The surface that the nanobody covered was mostly helical, a patch of leucines and aromatic side chains bordered by polar residues and several glutamates. It belonged to the target, an HPt domain-containing protein from Aliivibrio.

Target sequence: MINIEMLDDMFGGDKEITQQLFELYLEENATTGDIILTQYESNDLSALFHTSHTLSGALGNLCEMDILPKIKEIEAAAKTENTPNKETIDTVIEGLNKIKEQMRNHLSS

Starting nanobody: QLQLVESGGGLVQAGGSMRLSCAASRNIGNDLVGWHRQAPGKQRELVAKIRRGTPDYADSVKGRFTISRDNTKNTVYLQMNSLKVEDTAVYYCAAIDHRTIEAYWGQGTQVTVSS

Structure prediction before any mutation:
Amino acid sequence: MINIEMLDDMFGGDKEITQQLFELYLEENATTGDIILTQYESNDLSALFHTSHTLSGALGNLCEMDILPKIKEIEAAAKTENTPNKETIDTVIEGLNKIKEQMRNHLSS
Amino acid sequence: QLQLVESGGGLVQAGGSMRLSCAASRNIGNDLVGWHRQAPGKQRELVAKIRRGTPDYADSVKGRFTISRDNTKNTVYLQMNSLKVEDTAVYYCAAIDHRTIEAYWGQGTQVTVSS
């Protein structure tokens, strides 16, 4: 989950910038969970590394604290040409859906 | 890394016009770029933002300000018309990298509108 209070504090309480971060993330990552699953199922470890690396950077910058270690597990396995654990993939996909819902709820409040 | 440099600020009489520029050190065509302003003793507020040619404006500036970009120059503009004393502020350019979701800010440019 995103630590929204920490993220807002990083920008001096500027809630408009946090909203812009969420809007941009949602536009760019609406289907990233589906992409990860497809890459995993086809054993495309090069693509899985690239996707997980980019996602790790974005969620790190958003103060995400719960699934980020699992994304880094996927990245590390793919970097060394090893298939990640299915449980780790499933955890990340579920977490990404919860993050999208968190962001959408924040934007509609 | 992304560097943003604002220019075009200064002193202008009410009813006048001014154009601000935000020059970026790399291509920002897919990034979310915005102008924010902060008047003395006030909170910083969004003025206008643009991504891929789709602008959005604060209510207080709709119809008077226009945000636009020139991707060949990595530059975003804020055209300010019908300026009011209330528009007096430091104007900041901000960009959010579309891949890393990281925000970058310029140092600001002063706009002073005299009556």
């Amino acid at each position: 989950m995103i630590n929204i209070e920490m993220l807002d504090d990083m920008f001096g309480g500027d809630k408009e910038i946090t909203q812009q971060l969420f809007e941009l993330y949602l536009e760019e990552n609406a289907t990233t969970g589906d992409i990860i699953l497809t890459q995993y199922e086809s054993n495309d470890l090069s693509a899985l590394f690239h996707t997980s690396h980019t996602l790790s950077g974005a969620l790190g910058n958003l103060c995400e604290m719960d699934i980020l270690p699992k994304i880094k597990e996927i990245e590390a396995a793919a970097k060394t040409e090893n298939t990640p654990n299915k449980e780790t993939i499933d955890t990340v996909i579920e977490g990404l859906n919860k993050i999208k819902e968190q962001m959408r709820n924040h934007l509609s409040s | 890394q992304l560097q943003l440099v604002e220019s075009g600020g200064g002193l202008v009489q009410a009813g006048g016009s001014m154009r601000l520029s935000c020059a970026a050190s790399r291509n920002i065509g897919n990034d979310l770029v915005g102008w924010h302003r902060q008047a003395p003793g006030k909170q910083r507020e969004l003025v206008a933002k643009i991504r891929r040619g789709t602008p959005d404006y604060a209510d207080s500036v709709k119809g008077r300000f226009t945000i636009s970009r020139d991707n060949t120059k990595n530059t975003v503009y804020l055209q300010m018309n019908s300026l009011k004393v209330e528009d007096t502020a430091v104007y900041y350019c901000a960009a959010i990298d579309h891949r890393t979701i990281e925000a970058y800010w310029g140092q600001g440019t002063q706009v002073t509108v005299s009556s």

All structures and binding outcomes described here were computed predictions, and none was measured. Numbering runs sequentially along each chain, without an antibody scheme, and mutations always refer to the binder.

At the start, the binder's CDR3 loop covered the hydrophobic patch, with I96 against target I17, Q20, L21 and L24, and I101 among target L21, L24, Y25, A58 and L62. In CDR2, K49, R51 and R52 formed salt bridges to an acidic strip of target E23, E27 and E28. This design served as the current lead until a mutant ranked better.

The first mutant, L32I with E102N, ranked worse than the starting design. In CDR1, isoleucine kept the leucine's contact with target Q20 and also reached L24, while N102 in CDR3 settled against target N61, which the glutamate had only grazed. Elsewhere, binder R52 lost its salt bridge to target E28, a loss that may have outweighed the added packing.

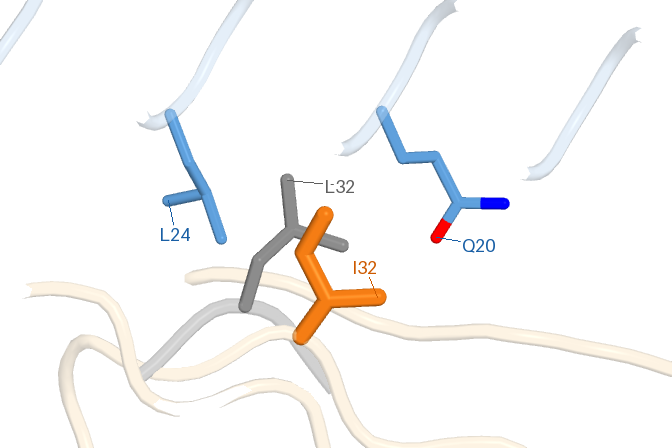
L32I is shown beside target Q20 and L24, with the old side chain in gray, the new one in orange and target residues in blue. In every panel, a dashed line is a polar contact in that particular model; only those that persist from model to model count as bonds in the text.

Combining N30L, L32N and I101V gave a mutant that ranked far worse. It could not be placed reliably on the target, so its contacts were unknown. Binder N30 had had no steady partner, but L32 had rested on target Q20 and I101 in the hydrophobic patch, making the removal of nonpolar surface a plausible cause.

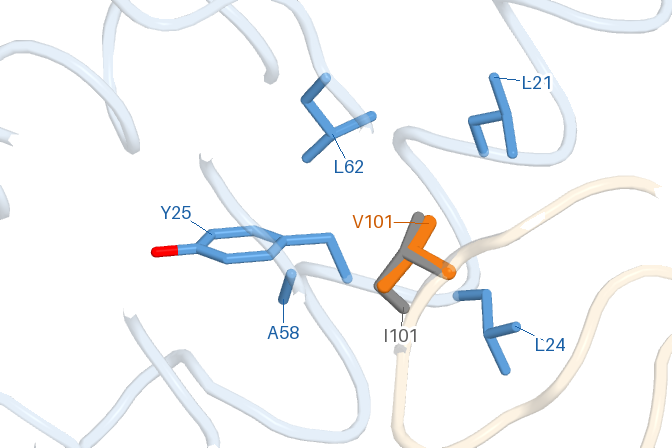
I101V is shown with target L21, L24, Y25, A58 and L62.

L32G alone underperformed the current lead in silico. Without a side chain, the position lost its packing on target Q20 and only brushed L24. The cost probably came from that missing contact, or from the flexibility that glycine adds to a loop.

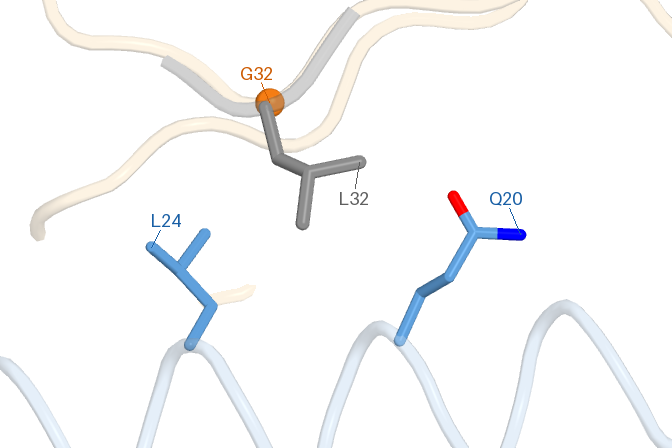
L32G is shown near target Q20 and L24.

The CDR3 mutations I96L, D97Y and E102T together ranked far worse, and no trustworthy arrangement of the complex emerged. Binder I96 had been central to the interface, whereas D97 and E102 had only skimmed target L24 and N61, respectively. A change of shape at 96 or the bulk of tyrosine could have disturbed the loop, but their effects could not be separated.

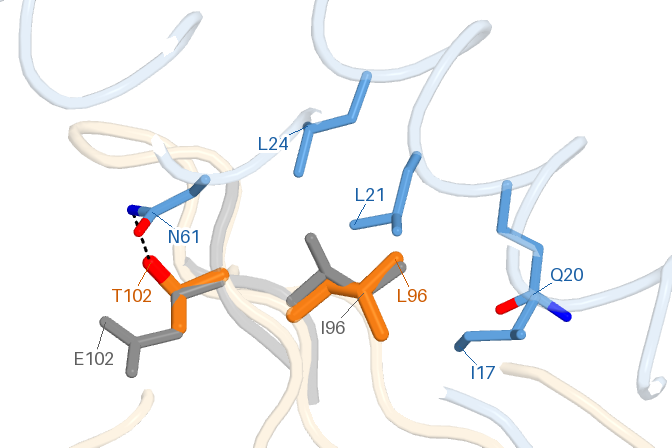
I96L and E102T appear with target I17, Q20, L21, L24 and N61.

With L32Q and I96M, the ranking stayed about the same, and the current lead was kept. Glutamine replaced packing on target Q20 with a hydrogen bond, and methionine held target I17, Q20 and L21 but not L24. Binder E102 gained contact with target N61, while binder H98 and A103 lost target L24 and F11, respectively. The gains and losses apparently balanced.

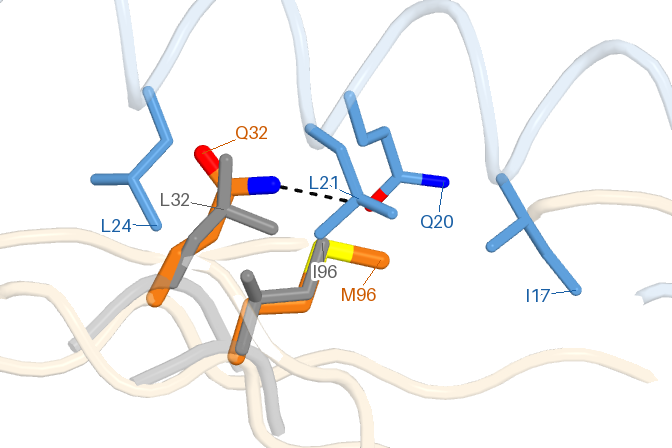
I96M and L32Q appear with target I17, Q20, L21 and L24.

A mutant carrying L32G, R52T and T100D underperformed heavily in silico and had no reliable placement. Besides repeating the unfavorable glycine, it removed the arginine that had paired with target E28 and put a carboxylate where threonine had made a backbone hydrogen bond to target N61. Making the binder more negative probably suited this acidic surface poorly.

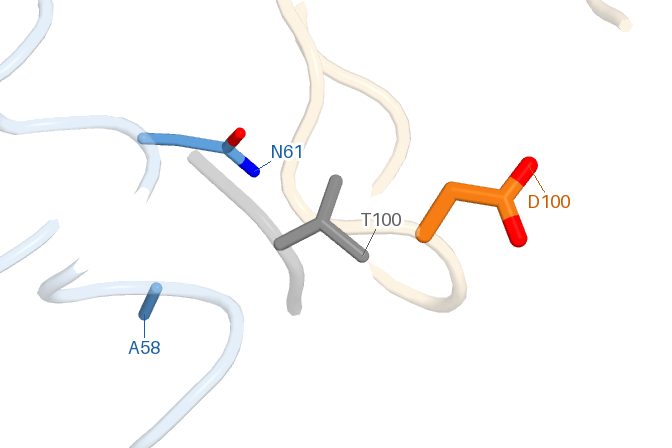
T100D is shown near target A58 and N61, with the mutant laid onto the earlier design's pose.

I28V with I101M ranked better and became the current lead. Position 28 in CDR1 had no steady target contact before or after. Methionine kept the isoleucine's contacts with target L24, Y25, A58 and L62 but gave up L21, and binder R51 gained packing on target E28. A flexible, unbranched side chain may have fitted the patch more comfortably, although neither mutation was tested alone.

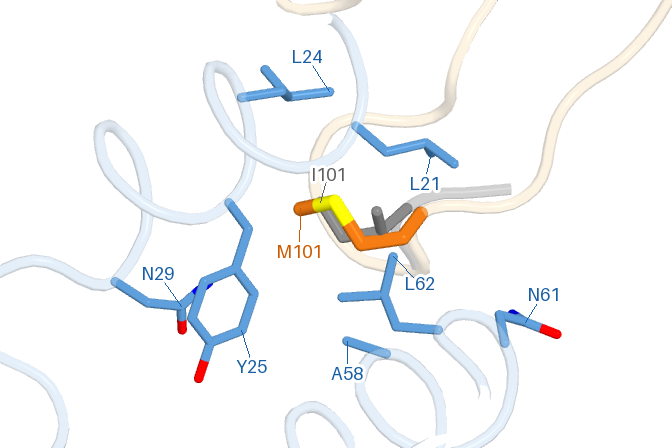
I101M is shown among target L21, L24, Y25, A58 and L62.

M101H ranked worse than this new lead. Histidine retained the methionine's partners, touched target L21 and hydrogen-bonded to the backbone of target Y25, while binder R51 lost its packing on target E28. Burying a polar ring among hydrophobic residues may have cost more than the hydrogen bond returned.

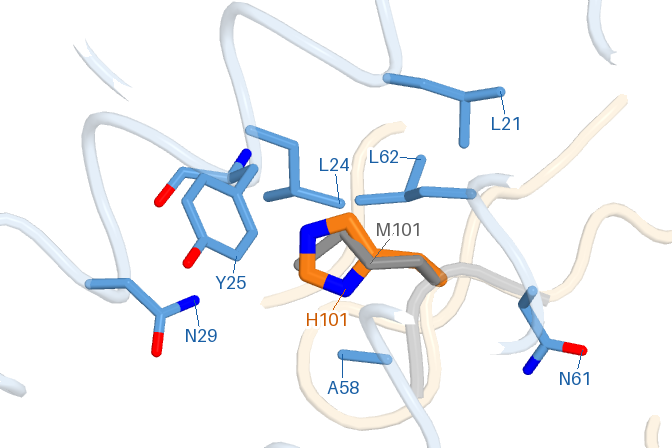
M101H is shown among target L21, L24, Y25, A58 and L62.

Together, G29E, P55T and R99L outperformed the current lead in silico, and all three were carried forward. Positions 29 in CDR1 and 55 in CDR2 made no lasting target contact in either form. In CDR3, arginine had only grazed target T54 and A58, whereas leucine rested against T54, whose methyl group offers a nonpolar partner. That was the visible gain, though the other mutations might have helped through loop shape.

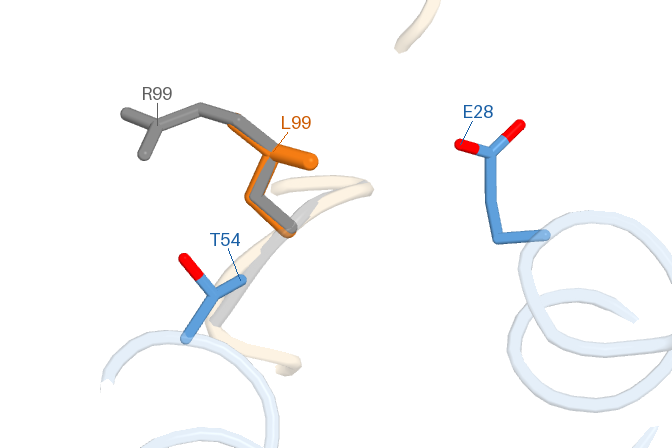
R99L appears beside target E28 and T54.

Pairing K49Q with L99F made the design rank worse. Neutral glutamine exchanged the lysine's salt bridge to target E23 for a hydrogen bond to Q20, and phenylalanine only brushed target T54 and A58 despite its size. Binder L32, which by then reached target L24, lost that contact, and binder R51 stopped packing on target E28. Either the missing charge or the ring's fit could have been responsible.

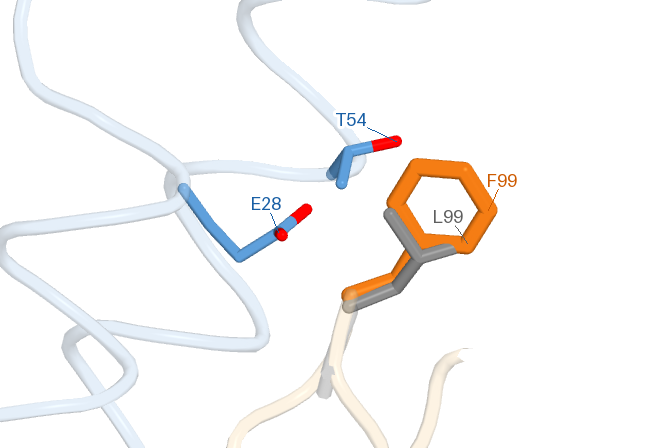
L99F appears beside target E28 and T54.

The L99K and M101V mutant ranked far worse. Lysine still lay against target T54, but valine touched L21, A58 and L62 and no longer reached target L24 or Y25. The contacts suggested that valine was too short to span the patch, although the added charge at 99 could also have mattered.

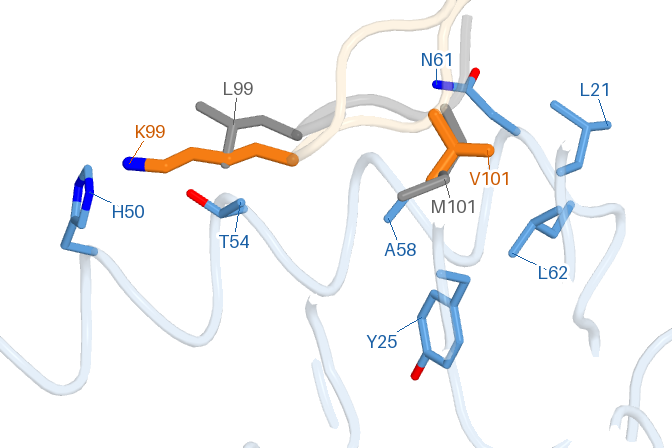
M101V and L99K are shown with target residues including L21, Y25, T54, A58 and L62.

H98I with L99K underperformed by a wide margin in silico. Isoleucine preserved packing on target L24 and E28 but could not supply the hydrogen bond that histidine made to E28 in the current lead. Lysine again kept target T54. Binder R51 lost its packing on target E28, binder R52 its salt bridge there, and binder L32 its contact with target L24, suggesting a wider loosening of the interface.

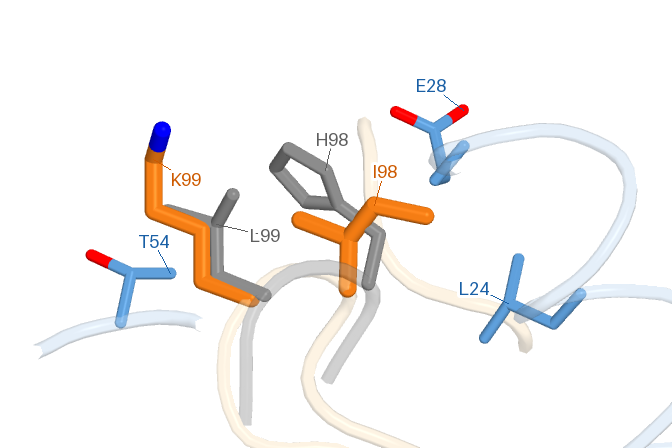
H98I and L99K are shown with target L24, E28 and T54.

Introducing H98V, M101W and E102H produced a far worse ranking. Valine still touched target E28 but lost the hydrogen bond and the contact with L24, and H102 lacked even the glutamate's faint contact with target N61. Tryptophan covered the methionine's partners plus target L21, yet binder L99 and R51 lost their packing on target T54 and E28, respectively. The large ring may have displaced its neighbors, adding to the losses at 98.

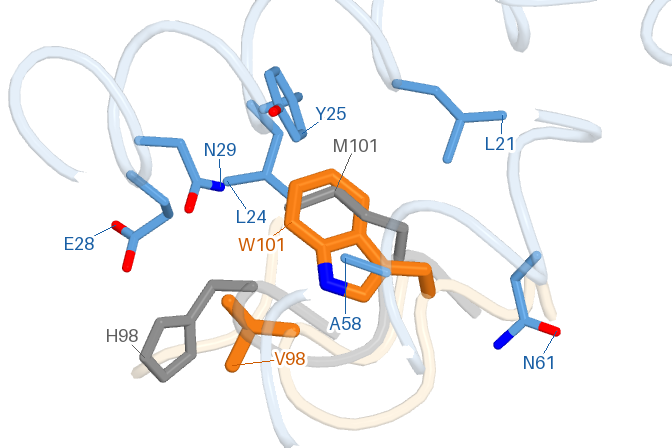
M101W and H98V appear with target residues including L21, L24, Y25, E28 and A58.

D56T ranked about level with the current lead and was not kept. Neither side chain at this CDR2 position engaged the target steadily, which was consistent with the lack of change.

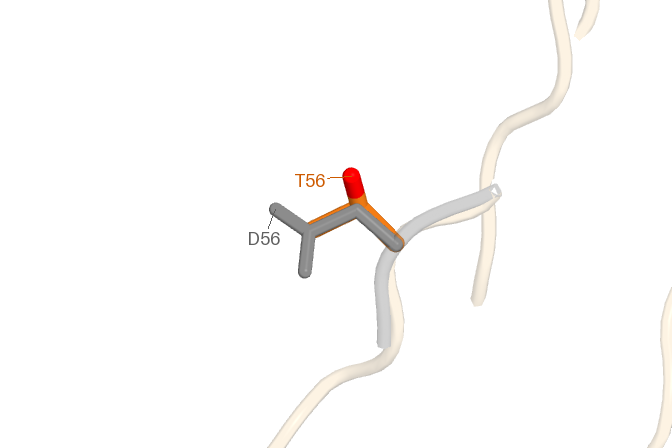
D56T is shown with no target residue close enough to be drawn.

M101T on its own ranked far worse. Threonine hydrogen-bonded to the backbone of target A58 and stayed against A58 and L62, but lost L24 and Y25. This single mutation was the clearest sign that a short polar side chain could not replace nonpolar reach across the patch.

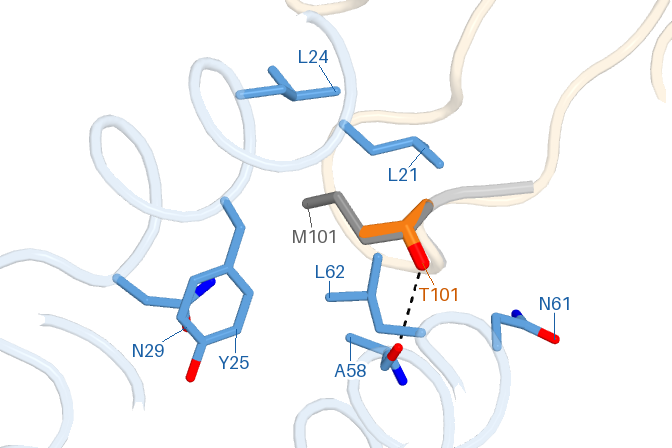
M101T is shown among target L21, L24, Y25, A58 and L62.

The combination of I96V and H98L greatly underperformed in silico, leaving no dependable complex to inspect. Valine shortened a side chain that had met target Q20, L21 and L24, and leucine removed the ring that had hydrogen-bonded to target E28. Either change might have unsettled CDR3.

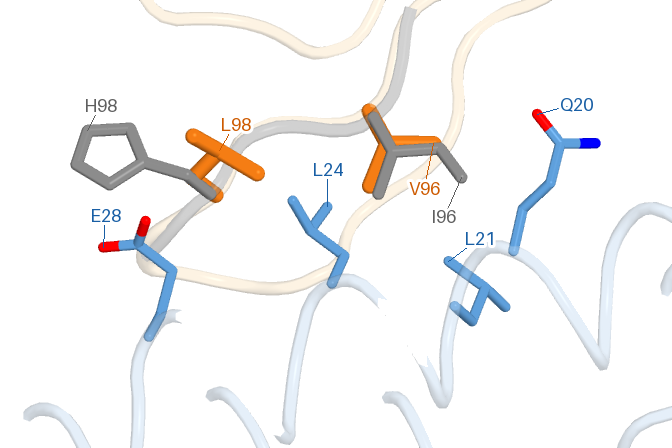
I96V and H98L appear with target Q20, L21, L24 and E28.

A103V outperformed the current lead in silico and took its place. Alanine at this CDR3 position had touched target F11, and valine kept that contact while also reaching L21. Its extra methyl groups probably filled spare room at the edge of the hydrophobic patch.

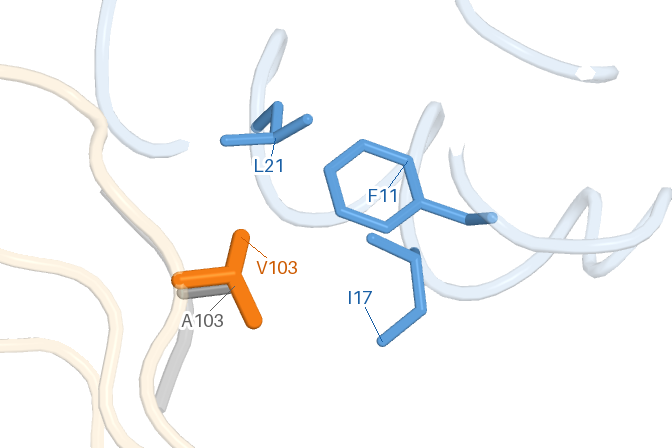
A103V is shown beside target F11, I17 and L21.

A mutant with R51F, I96L and L99I ranked worse. Phenylalanine lay against target L24 and E27 but gave up the arginine's salt bridges to E27 and E28. Leucine at 96 lost target L24, and isoleucine at 99 only skimmed target T54 and A58. Each mutation gave something up, so none could be singled out.

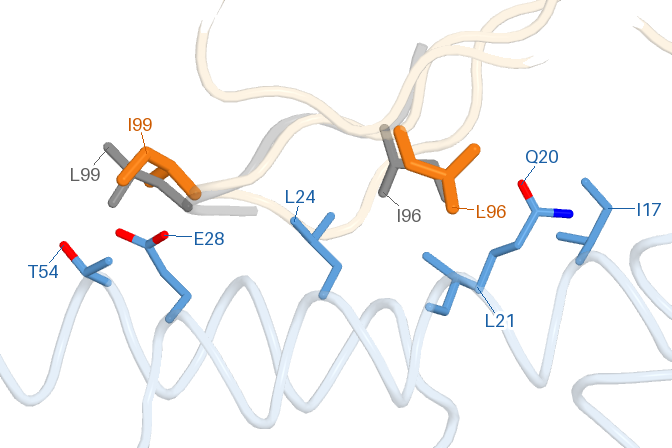
I96L and L99I appear with target residues including Q20, L21, L24 and T54.

H98F, T100E and M101V together ranked far worse. Phenylalanine added target Y25 to the histidine's contacts with L24 and E28, while glutamate lost the backbone hydrogen bond to target N61. Valine kept target L62 but traded L24, Y25 and A58 for F11, L21 and N61, suggesting that the loop had shifted to a less favorable position.

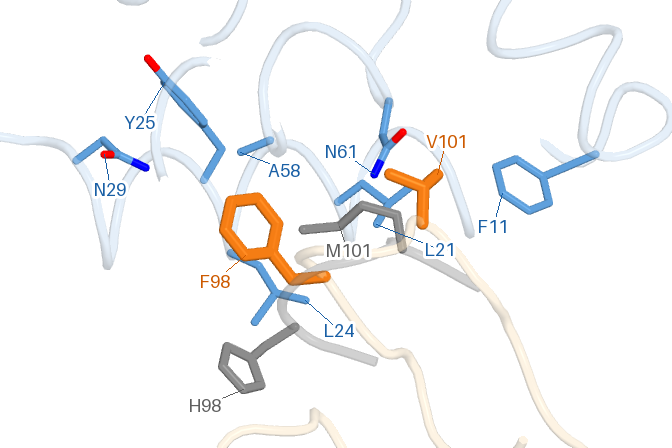
M101V and H98F are shown with target residues including F11, L21, L24, Y25 and N61, with the old binder laid onto the new pose.

The best design overall carried I28V, G29E, P55T, R99L, I101M and A103V. It ranked far better than the starting nanobody, and its interface was predicted with confidence.

Final nanobody: QLQLVESGGGLVQAGGSMRLSCAASRNVENDLVGWHRQAPGKQRELVAKIRRGTTDYADSVKGRFTISRDNTKNTVYLQMNSLKVEDTAVYYCAAIDHLTMEVYWGQGTQVTVSS

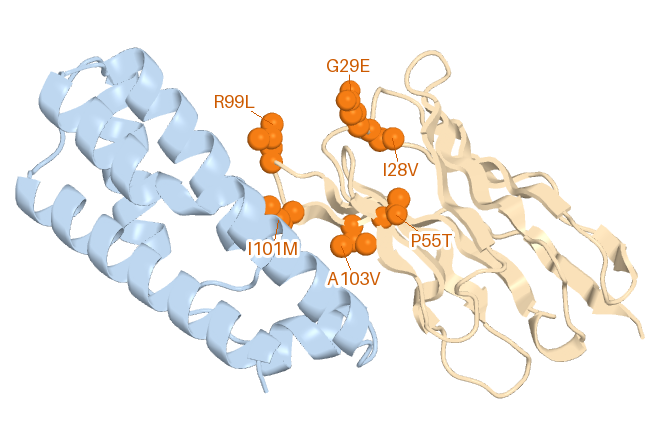
The whole final complex is shown with the target in pale blue, the binder in pale orange and the side chains that differ from the start as orange spheres.

The predictions favored a binder whose CDR3 covered the hydrophobic patch with well-sized nonpolar side chains: isoleucine at 96 against target Q20, L21 and L24, methionine at 101 spanning target L24, Y25, A58 and L62, and valine at 103 against target F11 and L21. Leucines at 32 and 99 added packing at the margins, while framework L46 and W105 met the target around E16, I17 and Q20.

Around that center, the favored designs kept binder K49, R51 and R52 opposite the target's glutamates, H98 beside target E28, and T100 with its backbone hydrogen bond to target N61. Single mutations argued against glycine at 32 and threonine or histidine at 101. Combined mutations argued, less directly, against valine or tryptophan at 101, leucine or valine at 96, replacing H98 or T100, and removing those positive charges from CDR2.